# Designing a minibinder against a Hymenobacteraceae STAS domain-containing protein

The target is a STAS domain-containing protein from Hymenobacteraceae.

Target sequence: MEGRYDKSVQATYLADHTPLVILQGSLDEAYAGTLLNVLHEATPWKSPFILVDFGKIIQVSPTGLRLLLPLISHLQAQKKNLVLFNLRKDIHEVVSSSGFDSLVVIKPTFQDALQYVQLPPKFA

Starting minibinder: NFKKKVLKFLKKIEKKEKKFSKNILEFIIDALLALVINGLMSEEEVIKILFEDGNFSKFVTKYFSKEDIKKKLEKYKKIYKIQ

The predicted pose of the binder on its target:
């Protein structure tokens, strides 16, 4: 049970029902499959955003990122826009060098992500 | 809108880069194929952009054939269970 947290994706909802998805480990091809299922089930209510916490991601493969592209397109058509945050500097460089940051919103911190999706400051 | 962001990204790259690395090209290809997978663009439009519209074709053909692109699309259809 405990060993699965290295590859697990956790989802919760903020008080206004904005989904918060928390990642950990290495975002590779296998991990992308698990993430796809969680993001498909996430159901934003009033705001069209899903917050994705990268703070525990230690590695990202370009192949893993590219596998997310069809899902991101599908989610945006359903008004489910991803906002990524807490990327470690080296992870952010991988994401940026692929051009992925042109297709999704990336913010430095959780507070910046909350501000972007226009949640009240007390929520932070 | 994902399609609009991808097309804007392609215009940016065309203006900025005189050479495209294989990694950049693979991202461009996969972004376009993501549009096909979700019904936002046709396979024919993607082939035209990559092989016929001039700005990418001389770089894409260094690494990929039309058959390579079709094989990538088949792989992604399997992953996302689309026929």
């Amino acid at each position: 049970m405990e060993g699965r947290y290295d590859k697990s994706v956790q989802a919760t909802y903020l008080a206004d029902h904005t989904p918060l998805v928390i990642l950990q480990g290495s975002l590779d091809e296998a991990y992308a499959g698990t993430l796809l299922n969680v993001l498909h089930e996430a159901t934003p209510w009033k705001s069209p955003f899903i917050l994705v916490d990268f703070g525990k991601i230690i590695q990202v493969s370009p192949t893993g990122l590219r596998l997310l592209l069809p899902l991101i397109s599908h989610l945006q058509a359903q008004k489910k826009n991803l906002v990524l945050f807490n990327l470690r500097k080296d992870i952010h460089e991988v994401v940026s060098s692929s051009g992925f940051d042109s297709l999704v919103v990336i913010k430095p911190t959780f507070q910046d992500a909350l501000q972007y999706v226009q949640l009240p400051p007390k929520f932070a | 809108n994902f399609k609009k962001k991808v097309l804007k990204f392609l215009k940016k790259i065309e203006k900025k880069e005189k050479k495209f690395s294989k990694n950049i090209l693979e991202f461009i290809i996969d972004a376009l194929l993501a549009l096909v997978i979700n019904g936002l663009m046709s396979e024919e439009e993607v082939i035209k952009i990559l092989f016929e519209d001039g700005n990418f074709s001389k770089f894409v053909t260094k690494y990929f054939s039309k058959e390579d692109i079709k094989k990538k699309l088949e792989k992604y259809k399997k992953i996302y269970k689309i026929q």

All structures and outcomes described here are computed predictions, and none has been confirmed by experiment.

## The target surface around R66, L69 and Q76

The first candidate makes the substitution F27Q in the starting design, and predicted binding is weaker. In the parent, the design from which a candidate is made, F27 projects from binder helix 2 against target R66, L69, S98, G99, F100 and L103. With glutamine there, the binder cannot be placed reliably. A flexible, polar amide is presumably a poor replacement for an aromatic ring on this largely nonpolar patch.

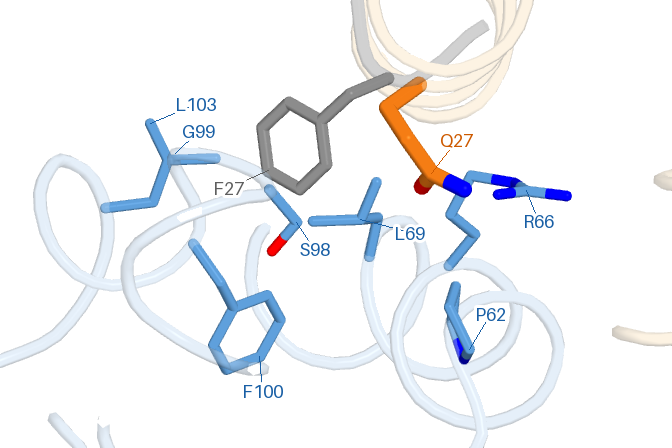
F27Q laid onto the parent's pose near target L69, S98, F100 and L103, with the old side chain gray, the new one orange and target residues blue. Dashes in these pictures mark polar contacts in a single prediction; the text follows the consensus of the predictions, so the two can differ.

Combining N1R with D30L is predicted to impair binding and leaves the pose uncertain. The binder's N1 only grazes target Q76, whereas its D30, on helix 2, forms a salt bridge with target R66. Leucine cannot pair with that positive charge, which is a plausible cause, although the two substitutions are not separated.

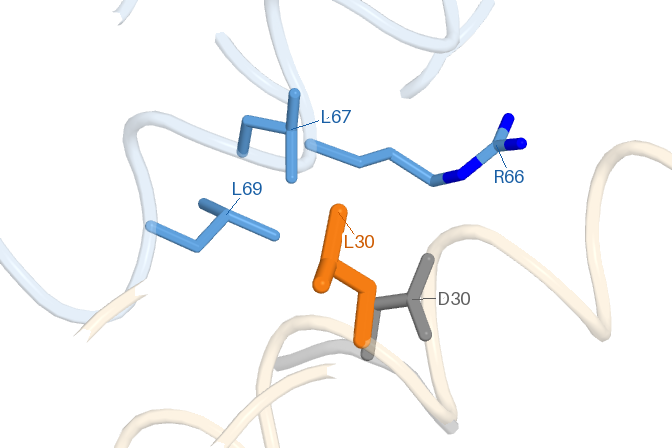
D30L laid onto the parent's pose beside target R66, L67 and L69.

With F2Q and L35I, the modelled interface deteriorates, and no dependable pose emerges. The parent's F2, on helix 1, lies against target I72, S73, Q76 and L103 and makes a backbone hydrogen bond with Q76. Its L35, on helix 2, merely brushes target S73. Losing the ring seems more consequential than exchanging one aliphatic side chain for another, but either may contribute.

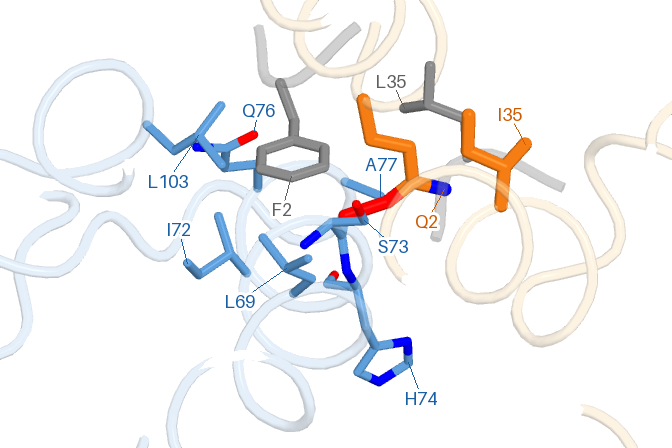
F2Q and L35I near target I72, S73, Q76 and L103.

The pair K5P and I79Y gives weaker predicted binding, again without a trustworthy placement. In the parent, K5 on helix 1 rests on target L103, and I79 on helix 5 just reaches target L67. Proline lacks the backbone amide hydrogen that a helix uses and could distort helix 1, so this candidate says little about tyrosine at position 79.

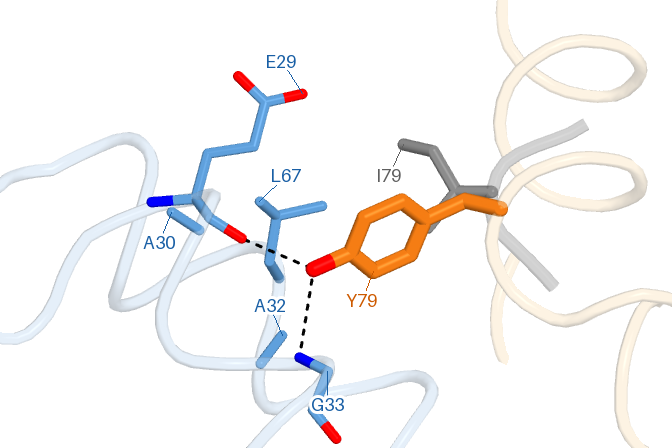
I79Y among target E29, A32, G33 and L67.

## Helix 2 and the loop before it

N23D is predicted to improve binding, and this candidate becomes the parent. Neither asparagine nor aspartate holds a consistent contact with the target from this position on binder helix 2, so the contacts do not explain the gain. A negative charge near the start of a helix can stabilize it, which is one possibility.

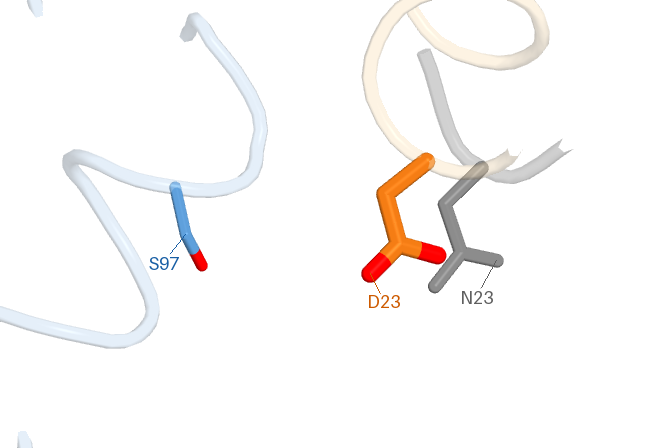
N23D with target S97 nearby.

When K5S, F27L and A34L are introduced together, predicted binding is weaker. Binder L27 touches target R66, L69, S98 and F100 but misses G99 and L103, which phenylalanine covers. Binder S5 only skims the target, while L34 keeps alanine's contacts with target L69 and P70.

The pose also shifts. Binder F9 reaches target L103, binder D23 meets target P62, and binder K12 forms a salt bridge with target D101. In exchange, binder F2 leaves target L103, binder N38 loses its hydrogen bond to the target P70 backbone, and binder K75 loses its salt bridge with target E29. The new contacts apparently fail to compensate, though no single substitution can be blamed.

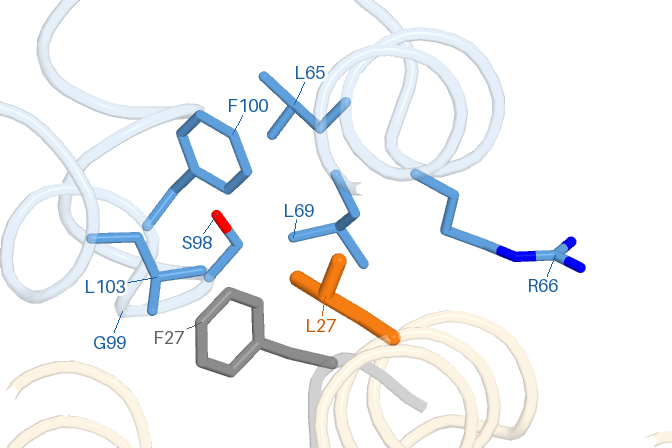
F27L beside target R66, L69, S98 and F100.

F20P with V36I makes predicted binding much stronger, and both are carried forward. Neither position, in a binder loop and helix 2 respectively, engages the target consistently before or after. The gains appear on helix 5, where Y76 now hydrogen-bonds to the backbone of target R66 and touches target P70, and I79 settles against target L67. A stiffer loop or a better-filled core may reposition that helix, but the share of each substitution is unknown.

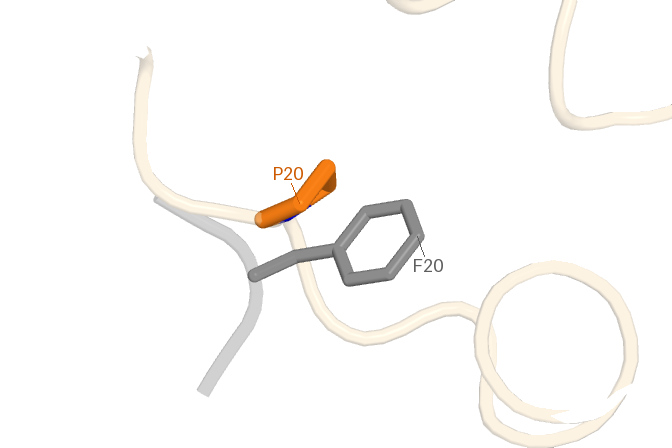
F20P, with no target residue close enough to be drawn.

## Positions facing target Q76 and S98

F2Y leaves predicted binding essentially unchanged, so the parent stays. Tyrosine keeps the ring's contacts with target I72, S73, Q76 and L103, gives up target L69, and makes a backbone hydrogen bond with Q76. This partly polar site seems to accept either ring.

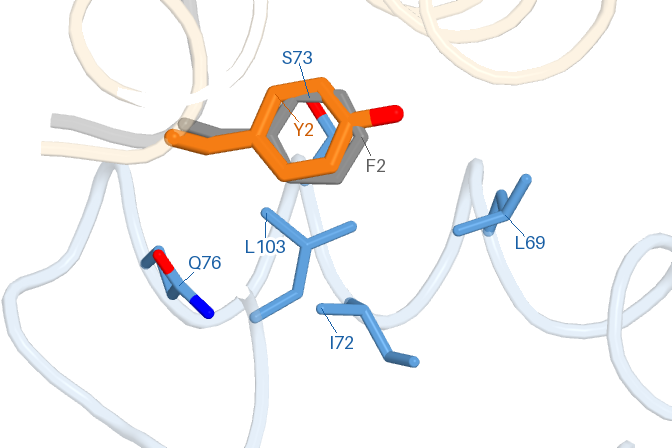
F2Y against target L69, I72, S73, Q76 and L103.

Under E26A and F27N, the modelled interface deteriorates sharply, and the binder's position becomes uncertain. Alanine removes the salt bridge from binder E26 to target R66. Asparagine replaces the ring that spans target L69, S98, G99, F100 and L103 with a small polar group. The result agrees with F27Q, although the lost charge may add to it.

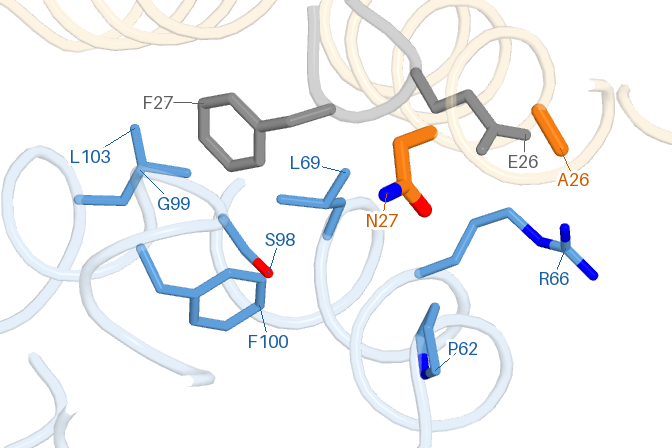
F27N and E26A near target R66, L69, S98 and F100.

The candidate carrying F27I and A31M is predicted to impair binding greatly. Binder I27 touches only target R66 and S98. One helical turn along, M31 extends to target L69, G99 and L103, where alanine scarcely reached L69, and binder N38 gains contact with target S73. Methionine thus takes over part of the ring's territory, but target F100 is no longer contacted by either position. Flexible and branched side chains, at least in this combination, appear unable to stand in for one flat ring.

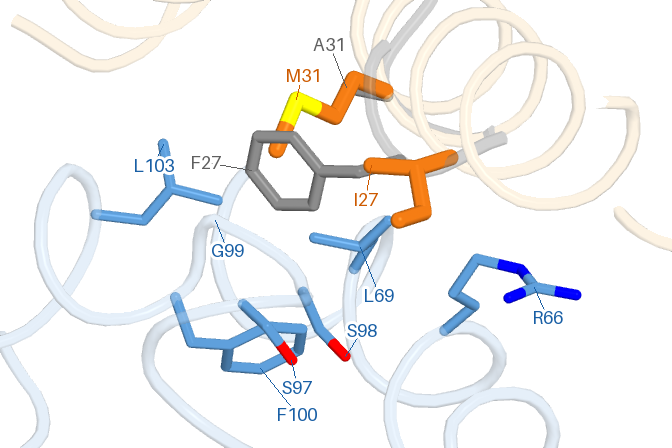
F27I and A31M facing target R66, L69, S98, G99 and L103.

After D23E, predicted binding is much weaker. Aspartate makes only a glancing contact with target R66, whereas the longer glutamate touches target P62 and hydrogen-bonds to target S98. A close approach between the like charges of binder K72 and target R66 also disappears. These changes look favorable and do not account for the outcome. Since the charge is the same, side-chain length or local geometry probably matters here.

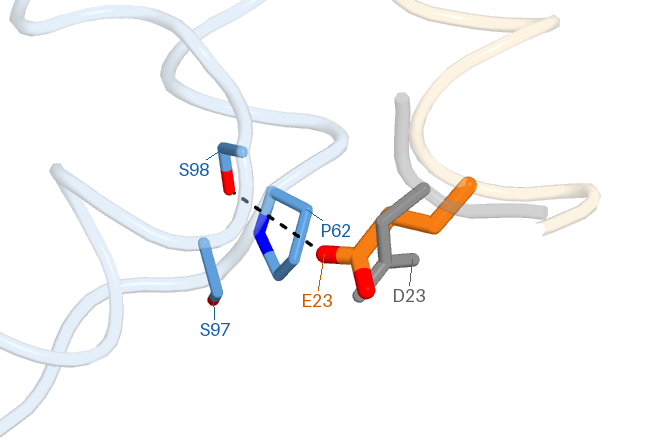
D23E near target P62, S97 and S98.

N1Y is predicted to impair binding. Both the old and the new side chain at the binder's amino terminus make only marginal contact with target Q76. The larger ring finds no additional surface, and the contacts offer no reason for the decline.

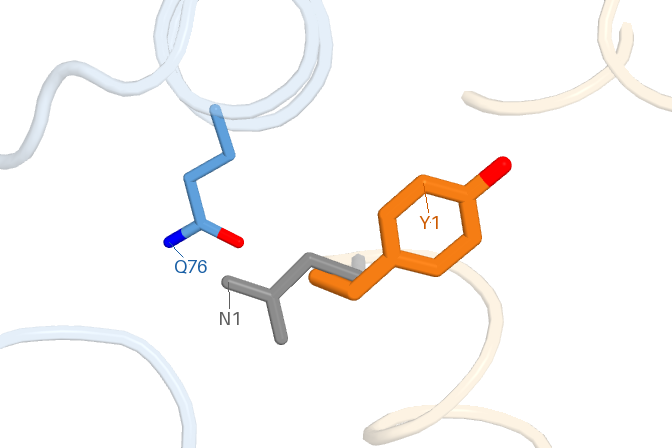
N1Y beside target Q76.

With K5A, F27M and A31L together, the modelled interface deteriorates severely and has no reliable pose. Alanine shortens the side chain that rests on target L103, methionine replaces the ring over target L69 and F100, and leucine adds bulk beside target L69. Hydrophobic character alone seems insufficient in this region, although the three effects cannot be disentangled.

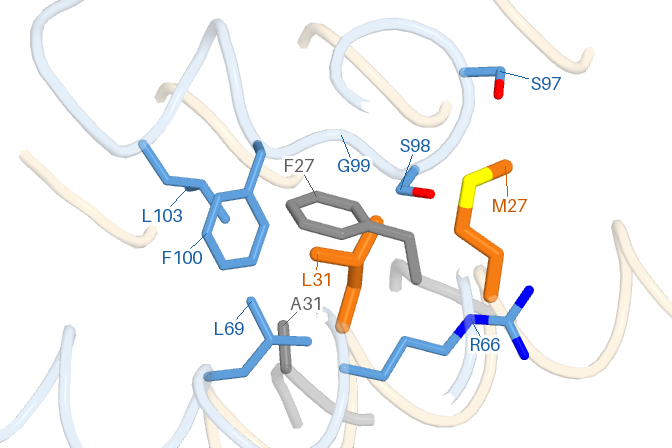
F27M and A31L near target L69, S98, G99, F100 and L103.

## Helices 5 and 1 at the interface

N1Q and K75Y together make no appreciable difference to predicted binding and are not retained. Binder Q1 brushes target Q76 just as asparagine does. On helix 5, position 75 trades its salt bridge with target E29 for contact with target L67. Nonpolar contact may offset the lost charge pair, suggesting that this bridge is replaceable.

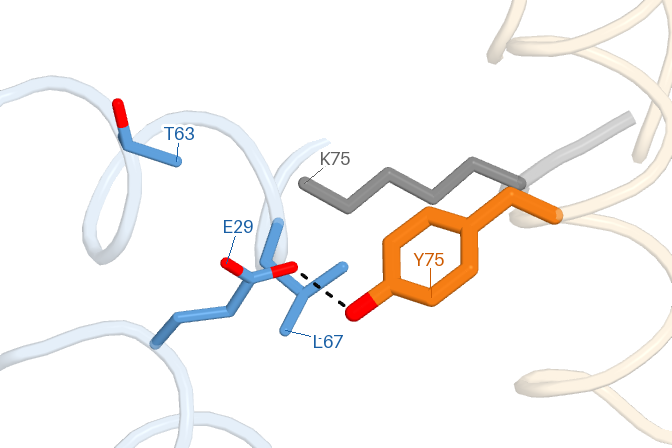
K75Y near target E29, T63 and L67.

For Y76F, predicted binding stays about level, and the parent keeps its tyrosine. Phenylalanine loses the hydrogen bond to the backbone of target R66 but lies against that residue and still covers target L67 and P70. The ring therefore appears to matter more than the hydroxyl.

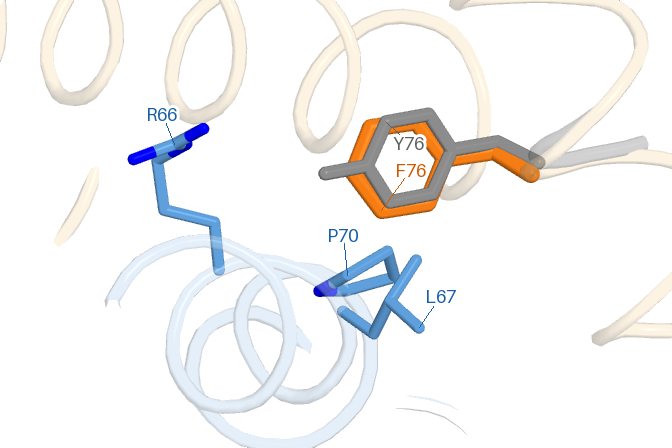
Y76F against target R66, L67 and P70.

The modelled interface improves with F2Y, S42T and I79F, and all three pass into the new parent. Binder I79 touches only target L67, whereas F79 also spreads over target A32, G33 and L36, where the small alanine and glycine plausibly leave room for a ring. Binder Y2 keeps its predecessor's contacts apart from target L69, and loop position 42 has no lasting target contact in either form. Because F2Y alone is neutral, I79F is the likeliest contributor, but it is not isolated.

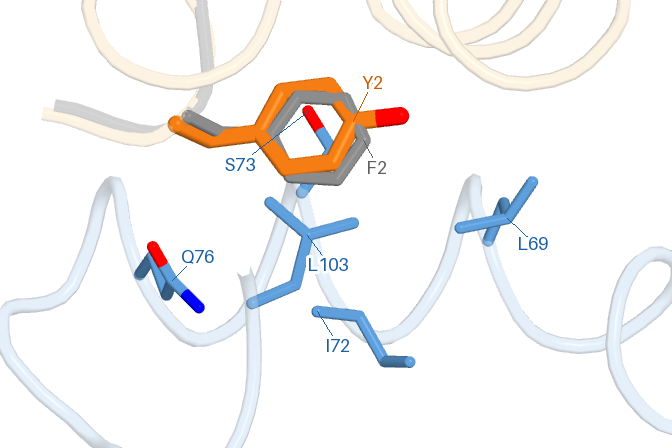
F2Y beside target L69, I72, S73, Q76 and L103.

K5E, F27Y and F79P in combination make predicted binding far weaker, and the pose is unresolved. Glutamate reverses the binder's charge beside target L103, and tyrosine brings a hydroxyl into the patch around target F100. Proline removes the ring from target A32, G33, L36 and L67 and may disrupt helix 5. Any of these could be responsible.

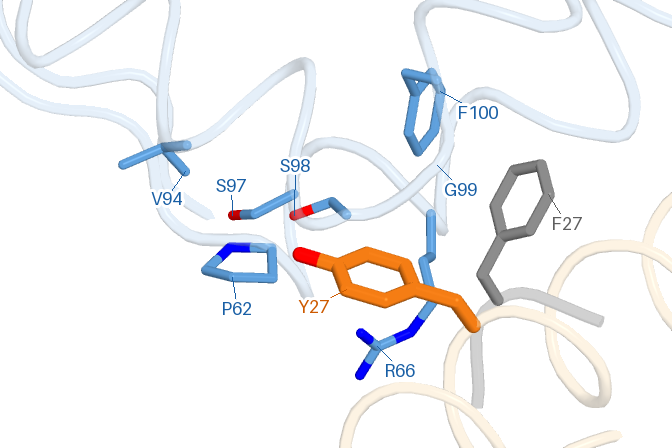
F27Y laid onto the parent's pose near target V94, S98, G99 and F100.

Pairing Y2F with F59Y is predicted to impair binding. Binder F2 regains target L69 and loses target Q76, while position 59, on helix 4, makes no regular contact with the target as either residue. The two rings at position 2 perform alike in the earlier single substitution, so an effect of F59Y on the binder's own fold is possible, though unproven.

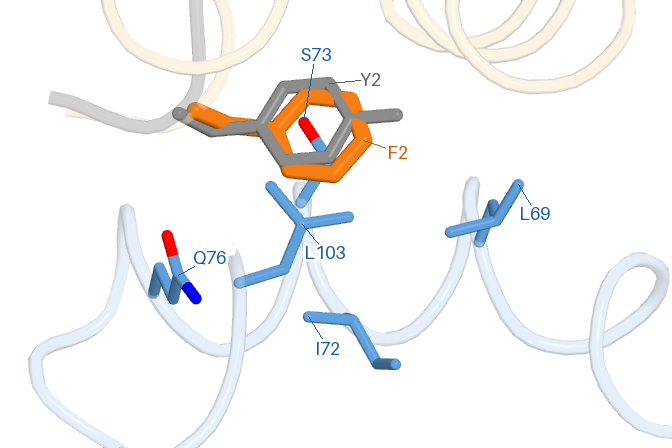
Y2F near target L69, I72, S73, Q76 and L103.

The substitutions K5F, V6E and I37F produce much weaker predicted binding. In the parent, K5 leans on target L103, V6 lightly touches it, and I37 on helix 2 sits against target P70. None of the replacements maintains a target contact, and binder Y2 also loses target I72, S73 and Q76. Added bulk, or a charge at a formerly nonpolar position, may displace helix 1 from the target.

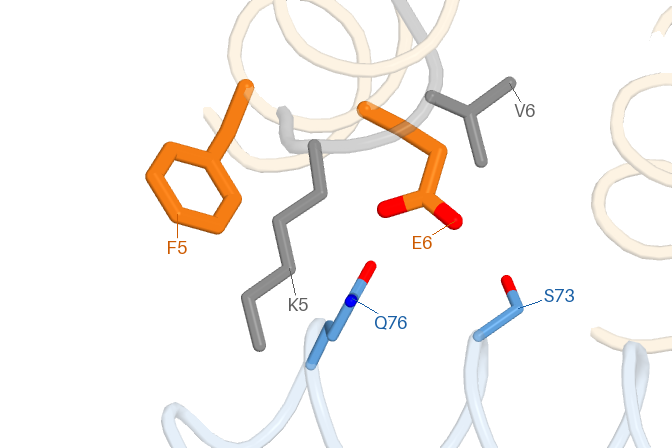
K5F and V6E near target S73 and Q76, with the parent laid onto the new pose.

## What the target wants from a binder

The best design overall is the candidate that introduces F2Y, S42T and I79F, and it also inherits N23D, F20P and V36I. Its predicted binding is much stronger than that of the starting design, and its interface is modelled with confidence.

Final minibinder: NYKKKVLKFLKKIEKKEKKPSKDILEFIIDALLALIINGLMTEEEVIKILFEDGNFSKFVTKYFSKEDIKKKLEKYKKFYKIQ

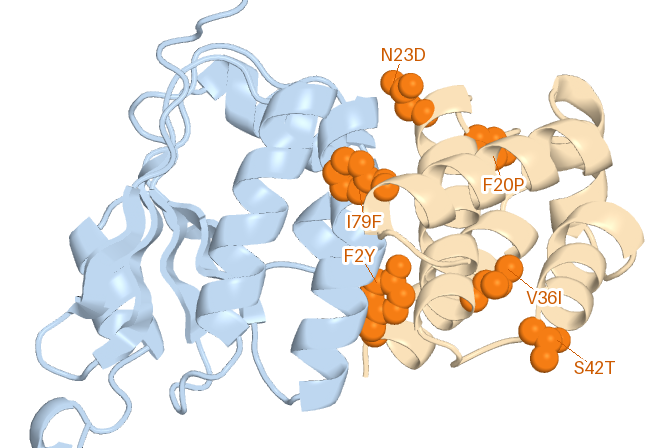
The final complex, with the target pale blue, the binder pale orange and side chains that differ from the start as orange spheres.

The predictions favor aromatic rings on the target's nonpolar patches. The clearest preference is for binder F27 over target L69, S98, G99, F100 and L103. Every candidate that replaces it fares worse, although only glutamine is tested alone. Phenylalanine or tyrosine suits binder position 2, against target I72, S73, Q76 and L103, and position 76, against target L67 and P70. Binder F79 extends the interface to target A32, G33 and L36, while binder Y80 contacts target L36 and P70 and hydrogen-bonds to the backbone of target L67 and L71.

Around these rings, the favored designs keep acidic E26 and D30 opposite target R66, K5 along target L103, and aliphatic A34 and I37 against target P70. Binder N38 supplies hydrogen bonds to target S73 and the P70 backbone. Support for these positions is less direct, since they change only in combinations or, for N38 and Y80, not at all. The salt bridge from binder K75 to target E29 appears negotiable. Away from the main contacts, the predictions favor aspartate at binder position 23 and the pairing of P20 with I36.

The predictions argue against glutamate at binder position 23, tyrosine at position 1 and the loss of F27. More tentatively, they discourage removing the acids that face target R66, putting proline within the contacting helices, and enlarging binder positions 31, 34 or 37.